The target is the addiction module toxin, HicA family: MSIVPMVKPKELIKVLLKAGFKIIRQTGSHVRLERQFDRSIRVTVPIHNNDLPRRLLMDILKQAGLTVEKLKELL

The starting antibody Fv, with heavy (H:) and light (L:) chains each numbered sequentially: VH: QITLKESGPTLVKPTQTLTLTCTFSGFSIATSPYIGSWIRQPPGKALEWLALILIFDLKGNNPSLKSRLTVTKDTSKNQVVLTMTNMDPVDTATYYCARLTWDGSLDYWGQGTLVTVSS VL: DIQMTQSPSSLSTSVGDRVTITCRASQGIFAYLAWYQQKPGKAPKLLIYEASSLQSGVASRFSGSGSGTDFTFTISSLQPEDVATYFCQQGRYLQWTFGQGTKLEIK

Predicted complex (target, then binder):
Amino acid sequence: MSIVPMVKPKELIKVLLKAGFKIIRQTGSHVRLERQFDRSIRVTVPIHNNDLPRRLLMDILKQAGLTVEKLKELL
Amino acid sequence: QITLKESGPTLVKPTQTLTLTCTFSGFSIATSPYIGSWIRQPPGKALEWLALILIFDLKGNNPSLKSRLTVTKDTSKNQVVLTMTNMDPVDTATYYCARLTWDGSLDYWGQGTLVTVSS
Amino acid sequence: DIQMTQSPSSLSTSVGDRVTITCRASQGIFAYLAWYQQKPGKAPKLLIYEASSLQSGVASRFSGSGSGTDFTFTISSLQPEDVATYFCQQGRYLQWTFGQGTKLEIK
């Protein structure tokens, strides 16, 4: 089991863009991203300057279909 | 109707810094996750991407020019600004700004401004 | 750094002919590929986005296909007003690149 890195929202958004997601809209302090060709795969990322809570990061990765190993590769 | 217009100097001496401004009309950059990109084209040559800027100050720069480029935005003026340092005669080109879309394409372009670098 | 190789570099053909231009990406870019038309003295105009989607207001004789690394742009029946240079562009991430262009002429 790999150590989960501390990740800020902007860093996670960059990872999602590399993985083929695109920003489709912003609502307040959150952005919604969807994967190309599969709109059922969507994630919401809160925007702030702090590291994402580990539980939230893991939930977003699960929703995106990304592993911690893939996250580390795309960082 | 969405329009973009480039403004700035048309003649720059070698080593000087170029600053170009892109002004958006009919579209607010303050409320969109997709903002703009800068592209140049030397006379008779291919398009060369320079830089882009998104929401939350997310940016991309052409890696071959990275140390020379700065892209910023001014949402109160509805503008995107490109700064390019240490200009050289090989940088002579038409400079375009364009609106970035969600799929990574450029759907509206300014008319372009020719920037000549010579002494 | 994703290189875009566009082929051919120039093409001369007749009104009514089918025109095919290809782009190959050095790495997979999903379908984040756009095609532009540029007439002399003018800014480029977006024709195709997301590899195969026709931009609003663009004639239906223009089409695109492909995903991953290999992409094709087609004009089904060339018209005189289609004389231009055509560029592909990848927009996968935050480092974009254009193909070198295809100059299309009639006769």

Every structure and every verdict on binding here is computed, not measured.

The first design combines H:P33V, H:L58D and H:G104K. In the starting antibody, H:P33 rests on target I23, H:L58 lies against target K10 and K14, and H:G104 grazes target K22. Set against the start, the variant is predicted to bind far more weakly. No reliable pose emerges, so the cause is uncertain, though aspartate may be a poor substitute for leucine against the lysines' hydrocarbon stems. The start remains the running best.

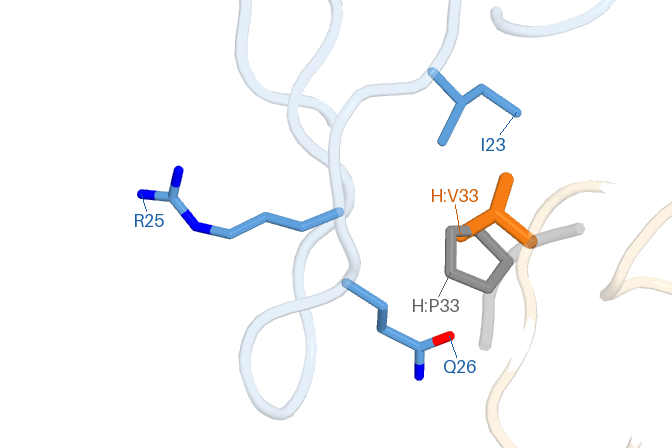
H:P33V beside target I23, R25 and Q26, with the old side chain gray, the new one orange and target residues blue. Each close-up shows one of several predicted models, with close polar atoms joined by dashes; some don't hold up in repeat predictions, and the text doesn't count them.

Next come H:D103T, L:E50R and L:L94I. H:D103 brushes target K22, L:E50 hydrogen-bonds to target Q36, and L:L94 sits on target K14 and L17. Due to these changes, the modelled interaction is severely undermined. The new contacts cannot be placed with confidence, but removing acidic groups and adding an arginine plausibly makes the surface less welcoming to target K22.

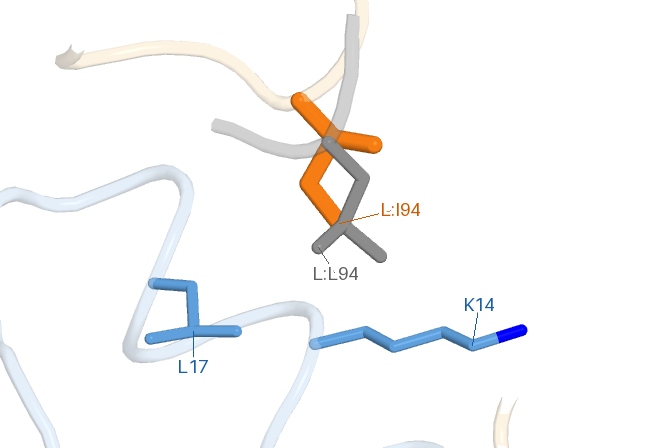
L:L94I, overlaid on the earlier pose, with target K14 and L17.

L:A31L enlarges a CDR-L1 alanine that touches target F37 and hydrogen-bonds through its backbone to target Q36. Compared with the running best, predicted binding is much weaker. The model finds no convincing arrangement for the complex; perhaps the space beside target F37 accepts a methyl group but not a leucine.

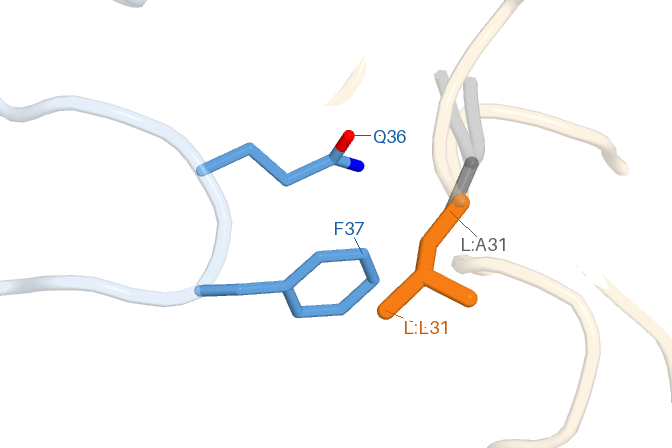
L:A31L, superimposed on the earlier pose, with target Q36 and F37.

Another design joins H:L58Y, L:F30W and L:E50R. The original leucine contacts target K10 and K14, the phenylalanine covers target A19 and G20, and the glutamate bonds to target Q36. Taken together, the changes appear to strongly disfavor binding in the prediction. No trustworthy pose results. Each side chain grows and one reverses its charge, so crowding and repulsion are both possible.

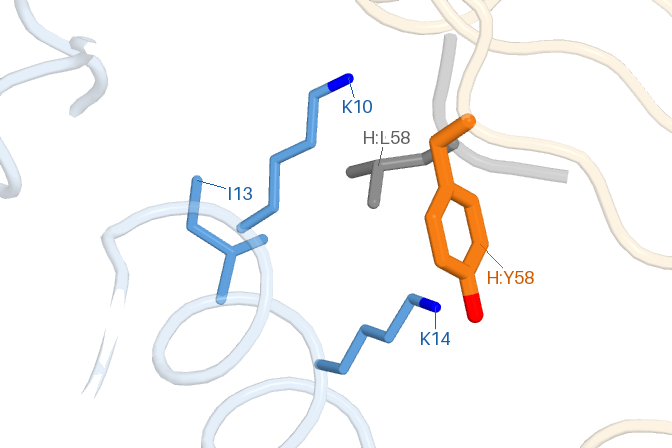
H:L58Y, placed on the earlier pose, with target K10, I13 and K14.

H:P33D, L:Y32E and L:E50Y alter the proline on target I23, the tyrosine lying across target G20, K22 and Q36, and the glutamate bonded to that same Q36. Following these changes, the target is expected to be bound far worse than by the running best. The binding geometry is unresolved. Putting carboxylates where rings once packed may be costly, since charged groups resist losing their water.

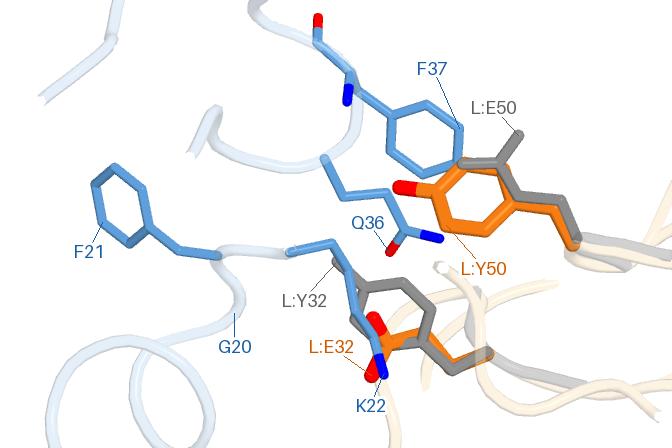
L:Y32E and L:E50Y, overlaid on the earlier pose, with target G20, K22, Q36 and F37.

L:Y93G removes a CDR-L3 side chain that leans on K14, L17 and K18 of a target helix. The binder bearing it is predicted to stick far better than the running best, and takes its place. The glycine only skims target L17 and K18, and neighboring L:R92 loses its backbone hydrogen bond to target K22. These losses do not explain the gain; possibly the tyrosine crowds the helix, or glycine lets the loop relax.

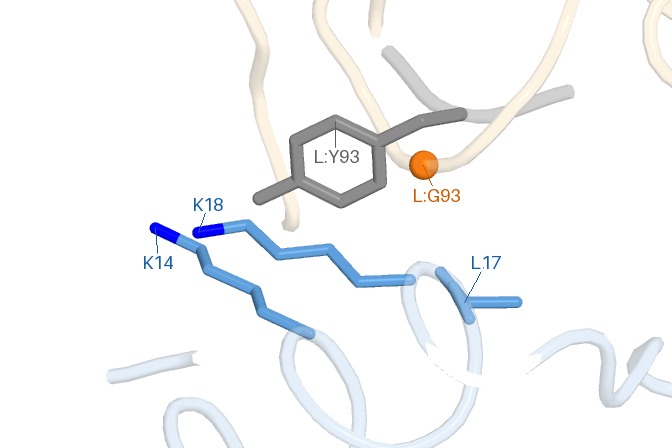
L:Y93G with target K14, L17 and K18.

On this new background, L:E50V replaces a CDR-L2 glutamate that now forms a salt bridge with target K22, hydrogen-bonds to target Q36 and touches target F37. Versus the running best, the variant is computed to bind more weakly. Valine keeps the contact with target F37 but makes neither polar interaction. Nearby, L:F30 trades target A19 for R35, and a hydrogen bond with target Q36 is lost at L:A31 while one appears at L:Y32. The carboxylate's polar partnerships probably matter more than packing alone.

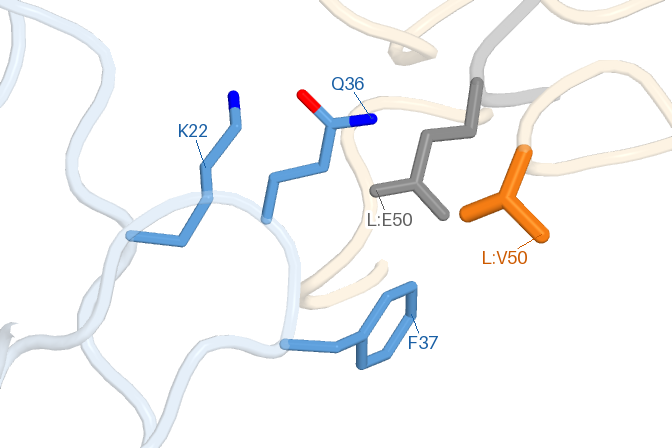
L:E50V with target K22, Q36 and F37.

L:F30Q puts an amide in place of the CDR-L1 ring that covers target A19 and G20. Due to this change, the predicted interaction is greatly undermined. Glutamine hydrogen-bonds to the backbone of target G20, but the packing is gone. A glycine leaves the target's backbone exposed, and a flat ring likely suits that surface better than a flexible polar group competing with water.

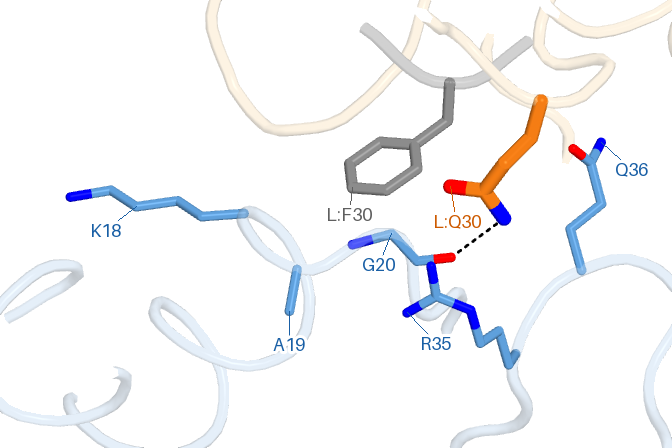
L:F30Q with target A19, G20 and Q36.

L:F30L exchanges the same ring over target A19 and G20 for a branched hydrocarbon. Against the running best, modelled binding is much weaker. Leucine meets target G20 and Q36 but no longer rests on A19. Read alongside glutamine, this suggests that hydrophobicity is not enough and that the ring's breadth and shape count.

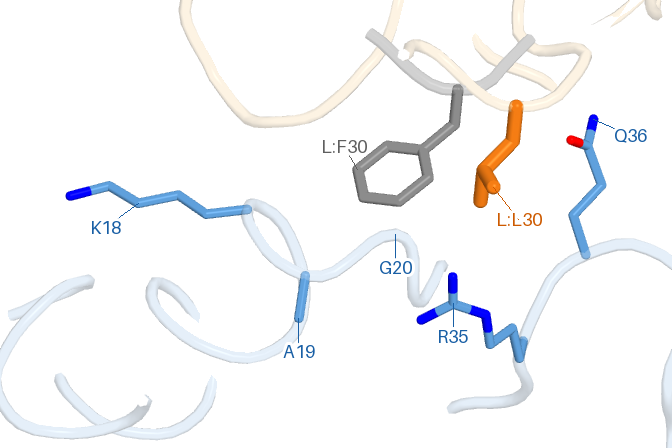
L:F30L with target A19, G20 and Q36.

The next design carries H:Y34V, H:I55G and L:Y32F. H:Y34 lies on target I23 and bonds to its backbone, H:I55 contacts target Q26, and L:Y32 hydrogen-bonds to the backbone of target G20 and F21. Following these changes, the target is expected to be bound better, and all three enter the running best. H:V34 has no stable contact, H:G55 scarcely reaches target Q26, and L:F32 nestles against target G20, K22 and Q36 without hydrogen bonds. Meanwhile H:P33 gains target R25 and H:F56 gains target I13 and I23, though H:L58 leaves target K10. The benefit may come from this resettling, but no single change can claim it.

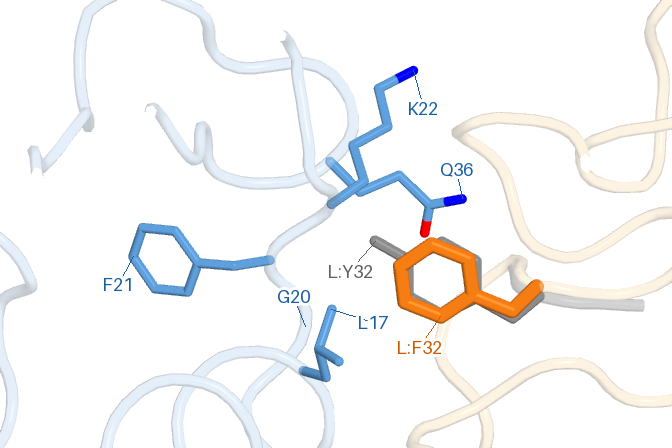
L:Y32F with target G20, F21, K22 and Q36.

H:G55S, L:F30K and L:S53T change the glycine near target Q26, the ring on target A19 and G20, and a serine with no lasting target contact. The binder bearing them is predicted to stick far worse than the running best. Its pose is too uncertain to read. Given the single changes at L:F30, loss of that ring is the leading suspect.

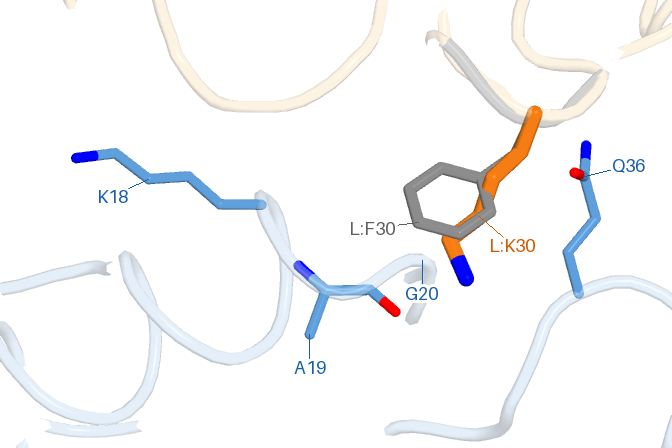
L:F30K, superimposed on the earlier pose, with target K18, A19, G20 and Q36.

H:G55I restores the isoleucine near target Q26, together with H:W102P and L:R92L. The CDR-H3 tryptophan spans I23, I24 and R25 of a target strand, while the arginine lies along target K18 and bonds to its backbone. This variant is predicted to bind more tightly than the running best, and is carried forward. H:I55 again presses on target Q26, H:P102 only brushes target K22 and I23, and L:L92 stays against target K18 without the hydrogen bond. H:L58 regains target K10, and H:F56 lets go of target I23. Nonpolar packing on the stems of polar side chains may outweigh the lost contacts, although the three effects cannot be separated.

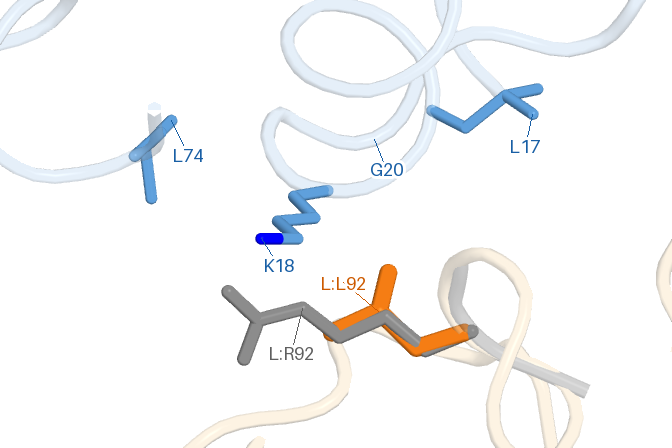
L:R92L with target L17, K18 and G20.

H:F56Q replaces a CDR-H2 ring that sits against target K10 and I47. Due to this change, the computed interaction is undermined. Glutamine preserves the backbone hydrogen bond to target K10 and still reaches I47, but no longer lies against the lysine. The ring probably contributes by covering that lysine's hydrocarbon chain.

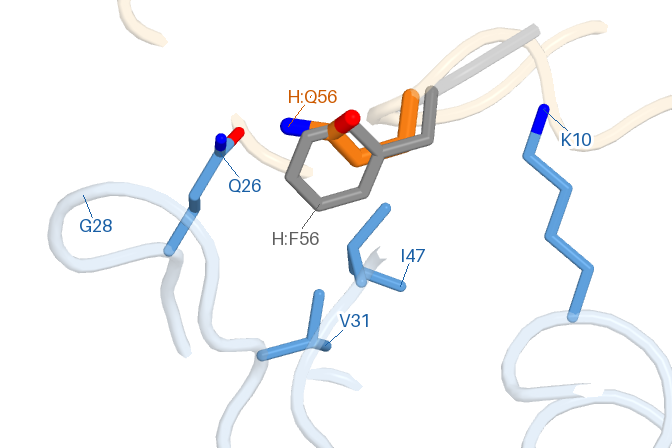
H:F56Q with target K10, Q26 and I47.

H:P33A, H:F56S and L:F32Y affect the proline on target I23 and R25, the ring on target K10 and I47, and the ring on target G20, K22 and Q36. Relative to the running best, predicted binding is weaker. H:A33 keeps only target R25, H:S56 swaps its packing for a hydrogen bond to target Q26, and L:Y32 again bonds to the backbone of target G20 and F21. The added hydrogen bonds apparently fail to repay the lost nonpolar contact.

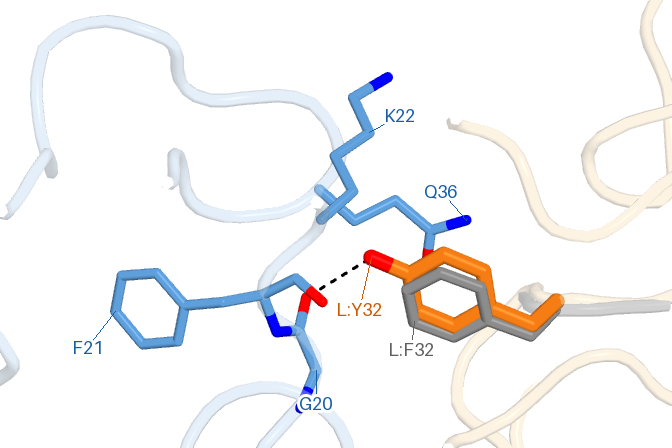
L:F32Y with target G20, F21, K22 and Q36.

H:P102I changes the proline that lightly touches target K22 and I23. Taken on its own, it appears roughly binding-neutral in the prediction, so proline stays. Isoleucine grazes the same residues plus target I24. Neither side chain packs firmly, which may be why the exchange matters little.

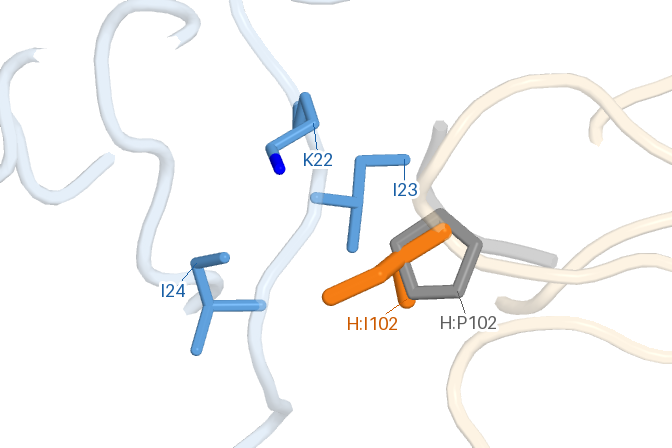
H:P102I with target K22, I23 and I24.

H:F56G, L:F30L and L:A31S replace the ring on target K10 and I47, the ring on target A19 and G20, and the alanine beside target F37. Following these changes, the target is expected to be bound worse than by the running best. H:G56 retains only its backbone hydrogen bond to target K10, L:L30 makes just glancing contacts, and L:S31 behaves like the alanine. The missing rings are the likely cause, in line with the single changes at both positions.

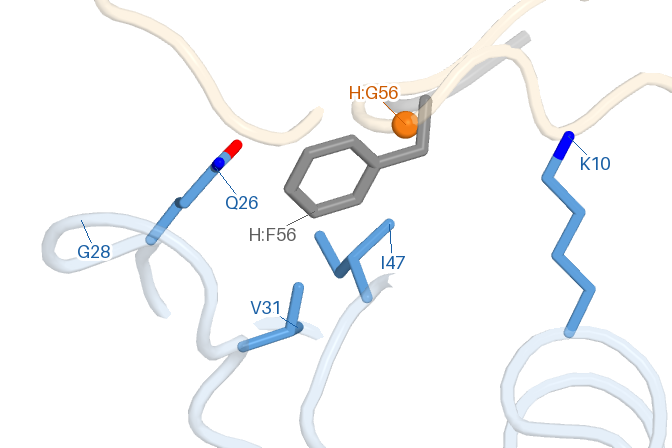
H:F56G with target K10, Q26 and I47.

The best design overall carries H:Y34V, H:W102P, L:Y32F, L:R92L and L:Y93G, and is predicted to bind far better than the start, with a confidently modelled interface: VH: QITLKESGPTLVKPTQTLTLTCTFSGFSIATSPVIGSWIRQPPGKALEWLALILIFDLKGNNPSLKSRLTVTKDTSKNQVVLTMTNMDPVDTATYYCARLTPDGSLDYWGQGTLVTVSS VL: DIQMTQSPSSLSTSVGDRVTITCRASQGIFAFLAWYQQKPGKAPKLLIYEASSLQSGVASRFSGSGSGTDFTFTISSLQPEDVATYFCQQGLGLQWTFGQGTKLEIK

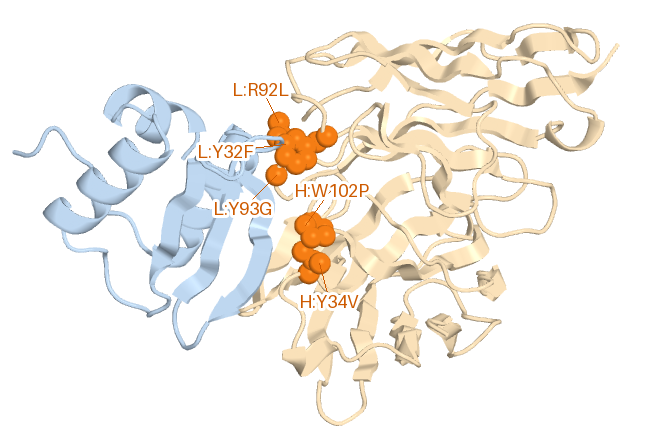
The whole final complex, with the target pale blue, the binder pale orange and side chains that differ from the start as orange spheres.

For this target, the predictions favor a largely nonpolar binding surface with a well-placed acid. The clearest preferences are phenylalanine at L:30 over target A19 and G20, phenylalanine at H:56 against target K10 and I47, and glutamate at L:50, paired with target K22 and Q36. Small residues matter too: glycine is strongly preferred to tyrosine at L:93, as is alanine to leucine at L:31.

The supporting positions are varied only in combination, so their needs are less certain. The favored design sets H:L58, L:L92 and L:L94 along the target helix from K10 to K18, H:P33 and H:I55 on the target strand from I23 to Q26, and L:F32 against target G20, K22 and Q36. At H:102, proline and isoleucine serve about equally.

The predictions argue against bulk at L:31 or L:93, against removing or reversing the charge at L:50, and against giving up the rings at L:30 and H:56, even when the replacement offers a new hydrogen bond.